The target is a peroxiredoxin from Nitrososphaerota, or possibly one domain of it. Its site combines short helical stretches with loops bearing aromatic and aliphatic side chains.

Target sequence: MTEIGSTLPSFELPDADGKLVDISKFKGKNIVLVFYPAAFTGVCKTELCYFRDSLSKLSEANAEVIGISVDYPFSVKEFATSNDIKFLLLCDYTKTIINKFNLEFSNFLDLPGYTVAKRSVLIVDKEGIIKYKWVADNPGQEPDYSEVLSKVSSMQ

The starting design is a 93-residue helical minibinder: GEEEEERKFFRIIEKLIKKYKKLFKEPLSVEEALEEAKKYFEKAKEFAEKMGFYDLNRIKYLVLSIMFHRFFDGDLELAKKFFSDFKELEEES

Backbone model:
Amino acid sequence: MTEIGSTLPSFELPDADGKLVDISKFKGKNIVLVFYPAAFTGVCKTELCYFRDSLSKLSEANAEVIGISVDYPFSVKEFATSNDIKFLLLCDYTKTIINKFNLEFSNFLDLPGYTVAKRSVLIVDKEGIIKYKWVADNPGQEPDYSEVLSKVSSMQ
Amino acid sequence: GEEEEERKFFRIIEKLIKKYKKLFKEPLSVEEALEEAKKYFEKAKEFAEKMGFYDLNRIKYLVLSIMFHRFFDGDLELAKKFFSDFKELEEES
Repeated sequence: MTEIGSTLPSFELPDADGKLVDISKFKGKNIVLVFYPAAFTGVCKTELCYFRDSLSKLSEANAEVIGISVDYPFSVKEFATSNDIKFLLLCDYTKTIINKFNLEFSNFLDLPGYTVAKRSVLIVDKEGIIKYKWVADNPGQEPDYSEVLSKVSSMQ
Repeated sequence: GEEEEERKFFRIIEKLIKKYKKLFKEPLSVEEALEEAKKYFEKAKEFAEKMGFYDLNRIKYLVLSIMFHRFFDGDLELAKKFFSDFKELEEES
């Protein structure tokens, strides 16, 4: 489904304001999809702040950053405002996308049945083809940020 | 301090539970729901300490997110009202 070389499946998710965004509107641009377990965790803040601070380099590579978690819009909006996150954050509150992409992480915070997104990074080219995939083994693991930037930069 | 802010948070949580308990997907008493919210708070706090950060405001919003996922079926409009009500109550206090 999300193997390297596959086409990113089409989907719609609400943004921080609750307005539906169709991922296909980003065809023609490189996309860095960042799945994260939950807003307001320390690791998610560090990761998203890194991408926030790297936006000029990503823009040079004609890339958009899009964050996805299972949080609801209002919660995501507060998180974005508090951390000056200007890139798009999408709300997979029904967990449909993380299920479809096989990115479910169960029992987060040792709470039985509490399912969130596995921390992961997908890089998608201008034609919608997945060119990079990293999936964390546990919620505290972070991606190799220089590897992500290097990959995007090579894609022009 | 922190203890006073935590007590204020749980007073607000109790008000939200009383307002929304009829809409819970599984019936819970106010006491049972509040006990669950306190558990989520402690788990979030443990995680924050393990990760080397501690920020009460972040923990509050994480608890609210967990509460909404576990107490309600996925309903975007209800979530909007729930989080809006929290913010209003926090500003009034």

Every structure and outcome here is a computed prediction, with no assay behind it. Each variant is compared with the working design, the best so far. Mutations are always in the binder, and target residues are marked as such.

## Positions 70 and 75

R70, in helix 3, hydrogen-bonds to the backbone of target P112, while loop residue D75 grazes target Y72 and Y93. How is predicted binding affected by R70Y+D75N?

Very negatively. Y70 packs on target L111 and P112 and bonds to their backbones, though K39 and F53 lose packing elsewhere. These contacts don't explain so large a drop.

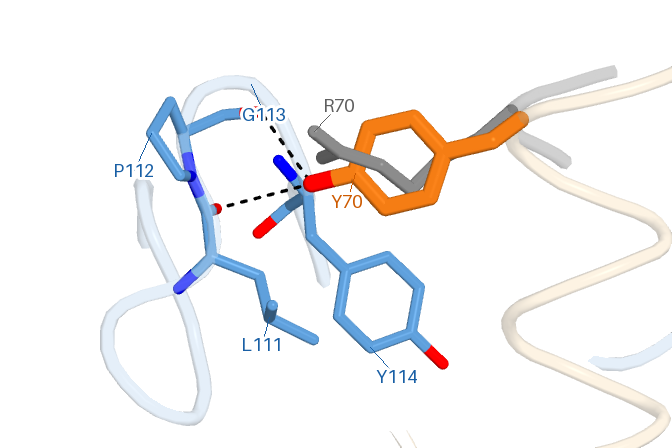
R70Y beside target L111, P112, G113 and Y114, with the old side chain gray, the new one orange and target residues blue. In every panel, a dashed line is a polar contact in that particular model; the text follows the consensus of the predictions, so the two can differ.

## Position 47

F47, in helix 2, rests on target T41, F108 and L109. What impact does F47Y have on modelled binding strength?

It increases, and this becomes the working design. Y47 keeps the same partners, so the contacts leave the added hydroxyl's benefit unexplained.

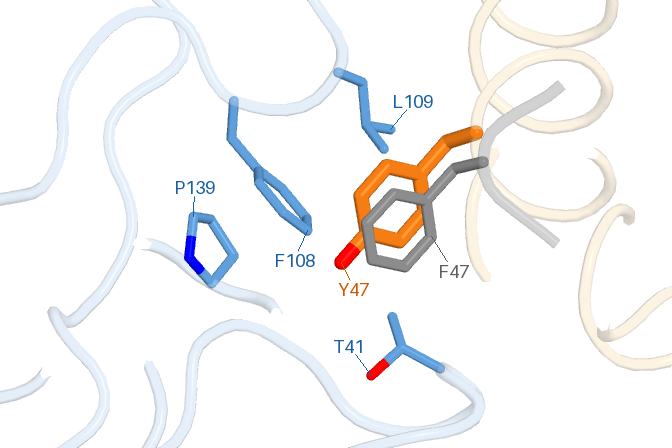
F47Y with target T41, F108, L109 and P139.

## Positions 58 and 65

In helix 3, R58 touches target F40 and lies near target K45; S65 now barely reaches target D71. Does R58Y+S65N leave predicted binding intact?

Yes, it improves it, and both mutations carry forward. Y58 packs on target F40, T41, K45 and F79 and hydrogen-bonds to target N83. N65 bonds to target S75 and the backbone of target Y72. Relief of charge repulsion and the new bonds may both contribute.

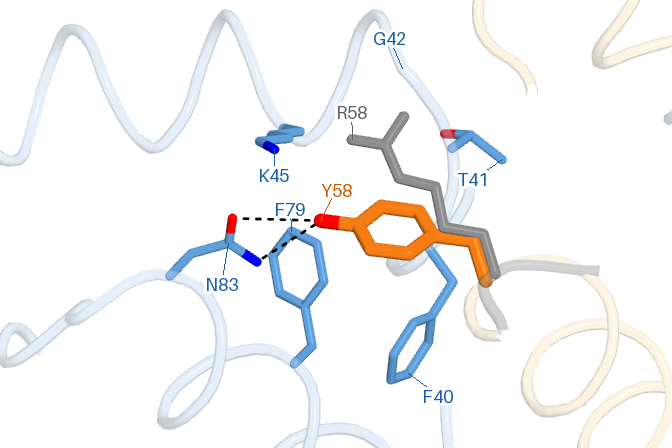
R58Y with target F40, T41, K45, F79 and N83.

## Positions 47 and 65

Y47 covers target T41, F108 and L109, and N65 meets target D71, Y72 and S75. How does computed binding respond to Y47E+N65S?

It weakens, so both are dropped. E47 retains only target L109, and S65 only its bond to target S75. A carboxylate probably suits this greasy patch poorly, though serine's shorter reach could also matter.

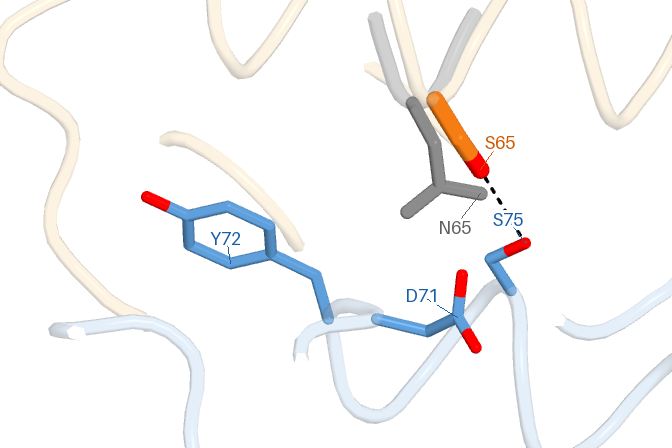
N65S with target D71, Y72 and S75.

## Positions 39, 61, 76 and 87

K39 touches target L111, and Y61 target F40 and E78. In helix 4, L76 sits among target P14, Y72, P73 and Y93, and K87 pairs with target E78. What does K39R+Y61G+L76F+K87E do to predicted binding strength?

It falls sharply. R39 and E87 hold no steady contact, G61 hardly reaches the target, and F76 keeps only target P73 and Y93. Lost packing, a broken salt bridge and a helix-loosening glycine are all plausible causes.

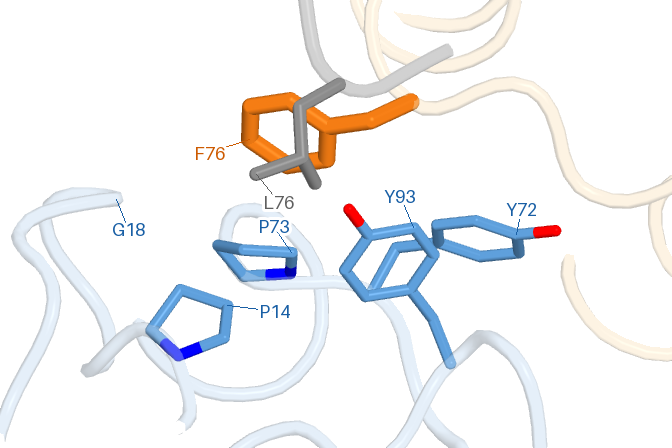
L76F with target P14, Y72, P73 and Y93.

## Positions 44, 58, 61 and 70

A44 grazes target L109, Y58 and Y61 share target F40, and R70 bonds to target P112. Does modelled binding survive A44P+Y58L+Y61W+R70W?

No, it is impaired. P44 and both tryptophans add packing, but L58 loses target T41, K45 and N83. That loss, or proline straining helix 2, may outweigh the gains.

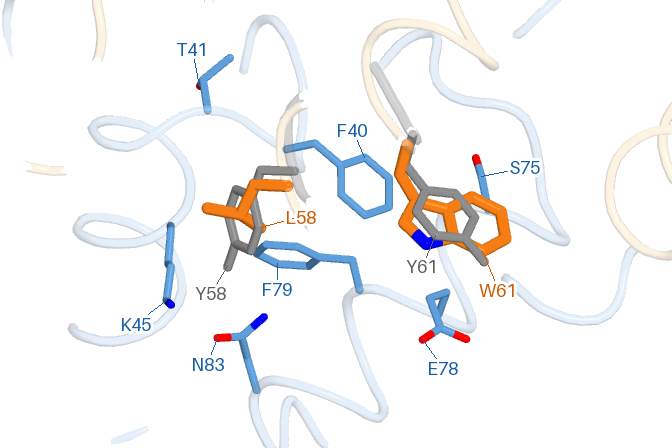
Y58L and Y61W with target F40, K45, S75, E78, F79 and N83.

## Position 51

M51, in helix 2, only brushes target V43 and G140. How is predicted binding affected by M51Q?

It isn't, really, and the working design stays. Q51 still brushes target V43; such a marginal contact seems to accept a polar side chain.

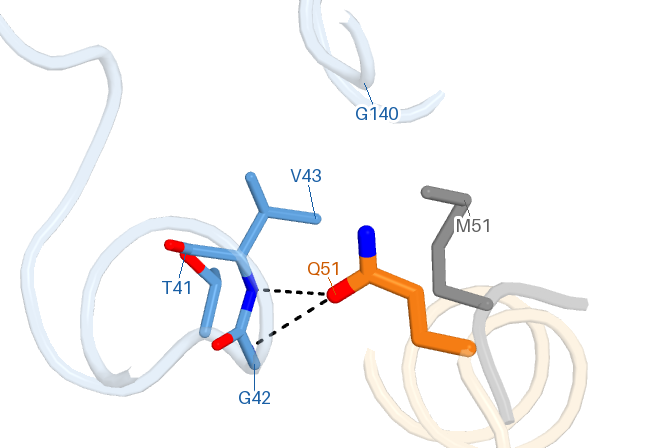
M51Q with target G42, V43 and G140.

## Positions 61 and 70

Y61 lies against target F40 and E78, and R70 holds the backbone of target P112. What is the impact of Y61L+R70I on computed binding strength?

Almost none, and neither is kept. L61 retains both partners, while I70 only skims the target loop. Neither the ring at 61 nor the arginine's bond appears essential.

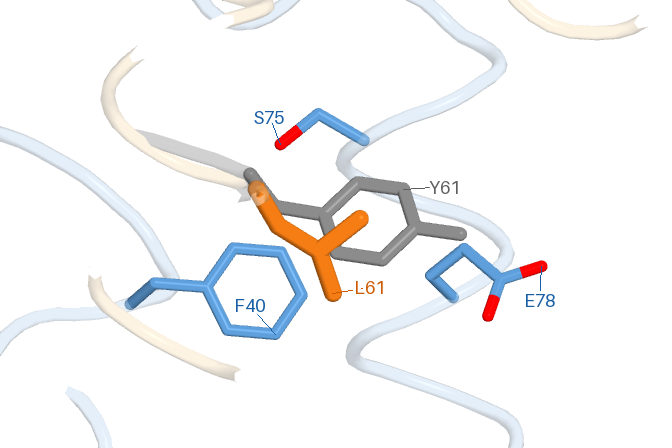
Y61L with target F40, S75 and E78.

## Positions 51, 61, 68 and 70

M51 grazes target V43, Y61 touches target F40 and E78, F68 leans on target Y72, and R70 bonds to target P112. Does M51Q+Y61K+F68M+R70F preserve predicted binding?

Yes, it strengthens it, and all four enter the working design. Q51 packs on target V43, and K61 forms a salt bridge with target E78 while still touching target F40. M68 spans target Y72 and F74, and F70 covers target P112, G113 and Y114. M51Q alone changed little, so the other three probably supply the gain, in unknown shares.

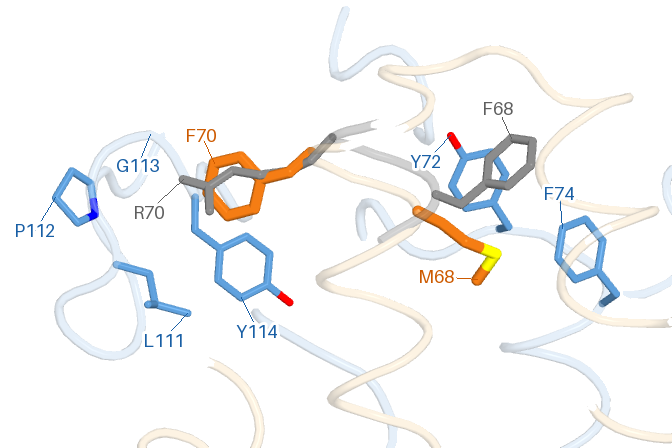
R70F and F68M with target Y72, F74, P112, G113 and Y114.

## Positions 58, 62, 66 and 68

Along helix 3, Y58 covers target F40 and its neighbours, L62 target T41 and L109, I66 target L111 and Y114, and M68 target Y72 and F74. How does modelled binding fare with Y58K+L62F+I66A+M68F?

Much worse. K58 sheds most of tyrosine's contacts and puts a positive charge near target K45, while A66 loses target L111. Those costs likely exceed what F62 gains in packing and F68 in a backbone bond.

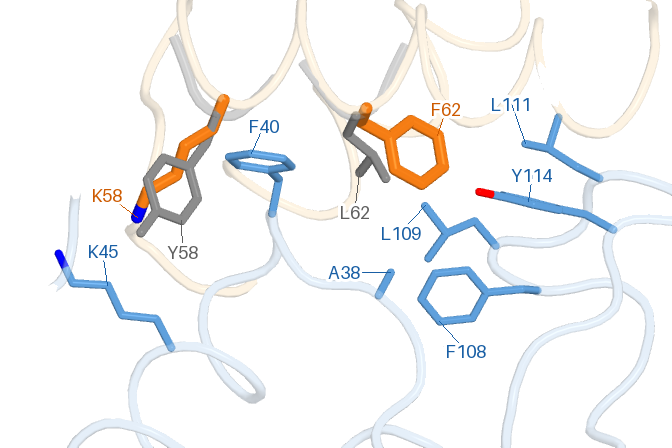
L62F and Y58K with target F40, K45, F108, L109, L111 and Y114.

## Positions 51 and 83

Q51 touches target V43, and F83, in helix 4, rests on target F74, S75 and E78. What effect has Q51R+F83Y on predicted binding strength?

Very little, so the working design stands. Y83 hydrogen-bonds to target E78, while R51 loosens from target V43. An exposed bond may gain little because water competes for it.

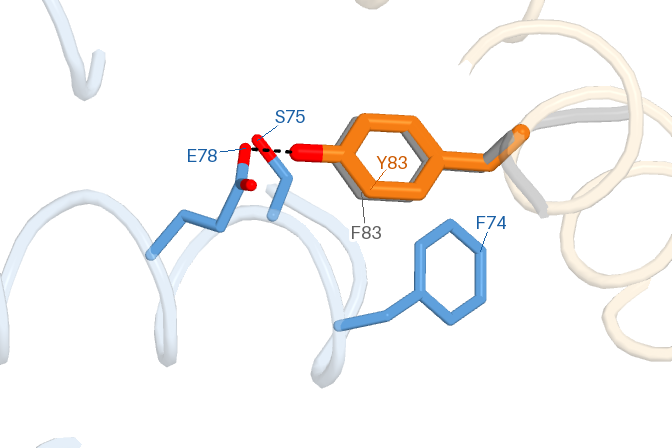
F83Y with target F74, S75 and E78.

## Position 40

Y40, in helix 2, packs against target L111. Does Y40A leave computed binding intact?

Yes, essentially untouched, though it isn't adopted. A40 scarcely reaches target L111, suggesting that the ring contributes little.

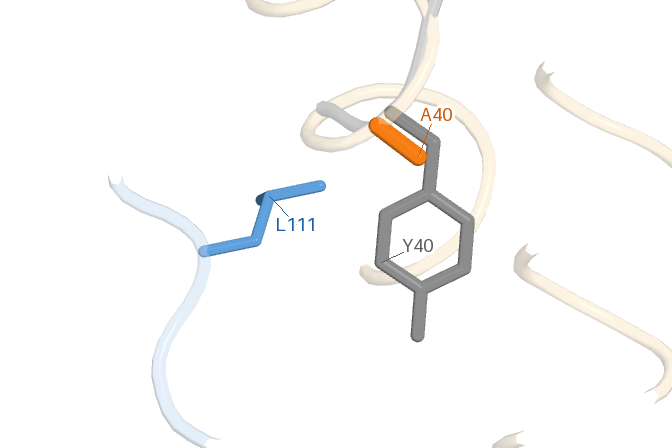
Y40A with target L111.

## Position 43

K43, one turn along, also touches target L111. How is predicted binding affected by K43R?

Hardly at all, and lysine stays. R43 keeps the packing and bonds to the backbone of target D110, perhaps only replacing a bond to water.

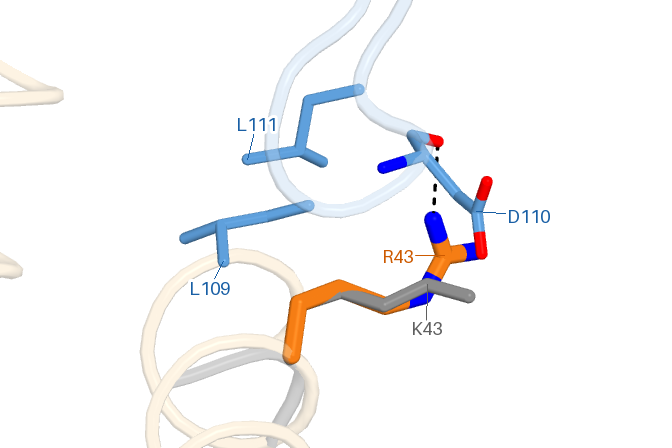
K43R with target L109, D110 and L111.

## Positions 47, 65, 70 and 75

Y47 covers target T41, F108 and L109, N65 bonds to target S75, F70 lies on target P112 to Y114, and D75 grazes target Y72. What is the impact of Y47L+N65Q+F70I+D75M on modelled binding strength?

It is about unchanged, and none is kept. L47 loses target F108, I70 pulls back and M75 stays marginal. Q65 gains target A39 and D71, so gains and losses may cancel.

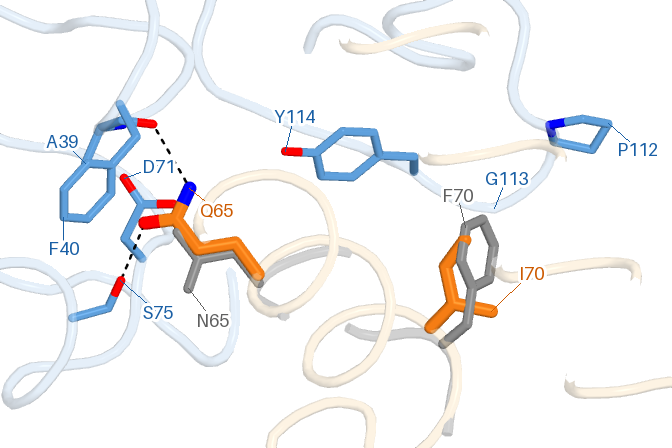
N65Q and F70I with target A39, D71, S75, P112, G113 and Y114.

## Positions 39, 53, 62 and 70

K39 touches target L111, loop residue F53 target G42 and K45, L62 target T41 and L109, and F70 target P112 to Y114. Does predicted binding withstand K39A+F53I+L62K+F70W?

No, it suffers greatly. A39, I53 and W70 each lose a partner. K62 forms a salt bridge with target D71, but that may not repay placing a charge beside target L109 and Y114.

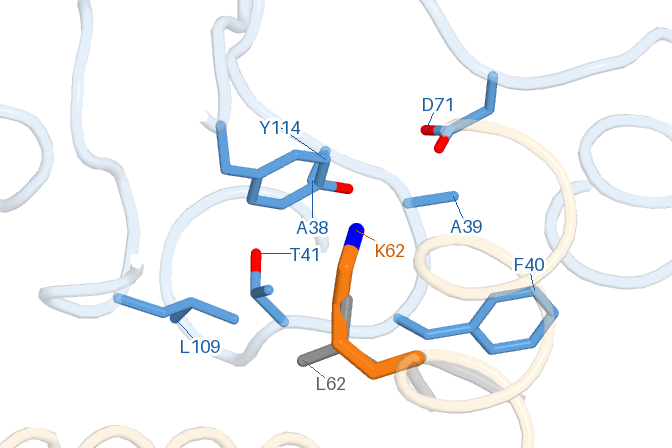
L62K with target T41, D71, L109 and Y114.

## Positions 62 and 65

L62 sits against target T41 and L109, and N65 bonds to target S75. How is computed binding affected by L62R+N65R?

Very badly. The variant cannot be placed reliably on the target, so its contacts are unknown. Two long, charged side chains may not fit the middle of this interface.

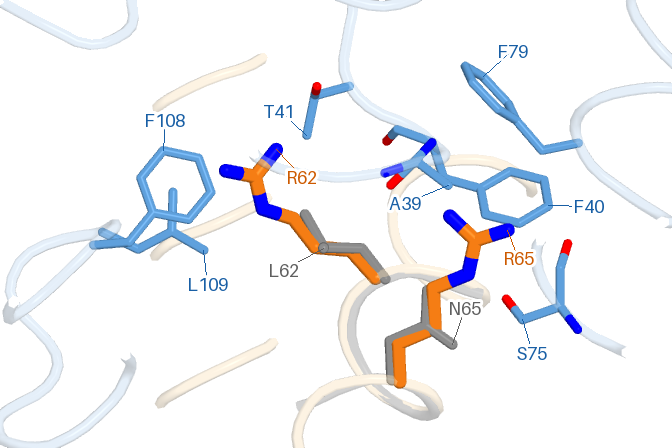
L62R and N65R laid onto the earlier design's pose, with target F40, T41, S75, F108 and L109.

## Position 40 again

Y40 still rests on target L111. What does Y40R do to predicted binding strength?

Next to nothing, and tyrosine remains. R40 also packs on target L111; with alanine tolerated too, this position looks permissive.

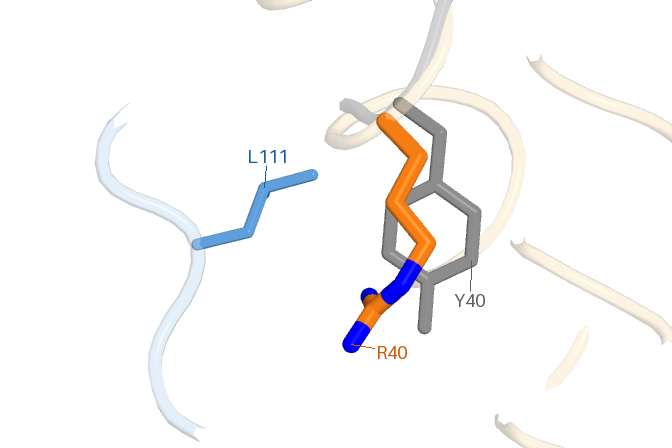
Y40R with target L111.

## Positions 40 and 47

Y40 touches target L111, and Y47 target T41, F108 and L109. Does Y40Q+Y47H leave modelled binding intact?

Yes, much as it was, and neither carries forward. Q40 keeps target L111, and H47 keeps target F108 and L109, so a smaller ring seems adequate.

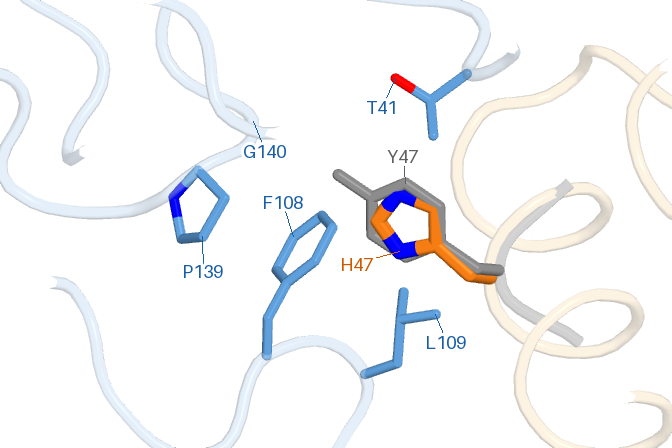
Y47H with target T41, F108 and L109.

## What this target wants

The best design carries F47Y+M51Q+R58Y+Y61K+S65N+F68M+R70F. Its interface is confidently modelled, and its predicted binding is far better than the starting design's.

Final sequence: GEEEEERKFFRIIEKLIKKYKKLFKEPLSVEEALEEAKKYFEKAKEYAEKQGFYDLNYIKKLVLNIMMHFFFDGDLELAKKFFSDFKELEEES

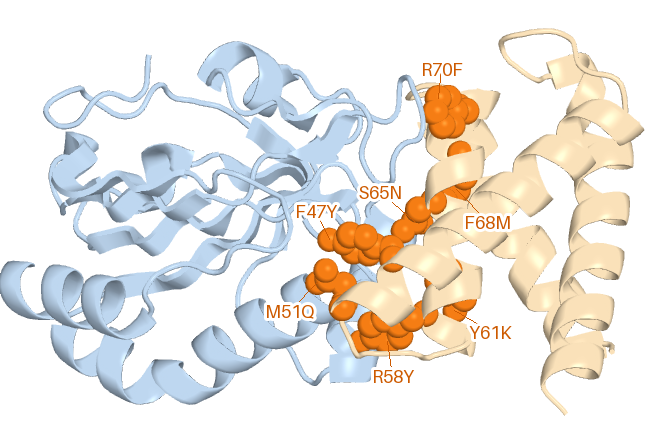
The final complex, with the target pale blue, the binder pale orange and side chains that differ from the start as orange spheres.

The predictions favor a closely packed helix 3, flanked by helices 2 and 4. They favor tyrosine at binder position 58, between target F40, K45 and F79, leucine at 62 and a neutral amide at 65. Binder position 47 prefers tyrosine to phenylalanine, though leucine and histidine pass in combinations.

Mostly on evidence from grouped mutations, the predictions also favor lysines at binder positions 61 and 87 facing target E78, and hydrophobic side chains at 66, 68, 70 and 76. Binder positions 40 and 51 look forgiving, and the extra hydrogen bonds from 43 and 83 bring no clear gain.

The changes to avoid, though none is tested alone, are positive charge at binder positions 58, 62 and 65, negative charge at 47 and 87, and proline or glycine within the contacting helices.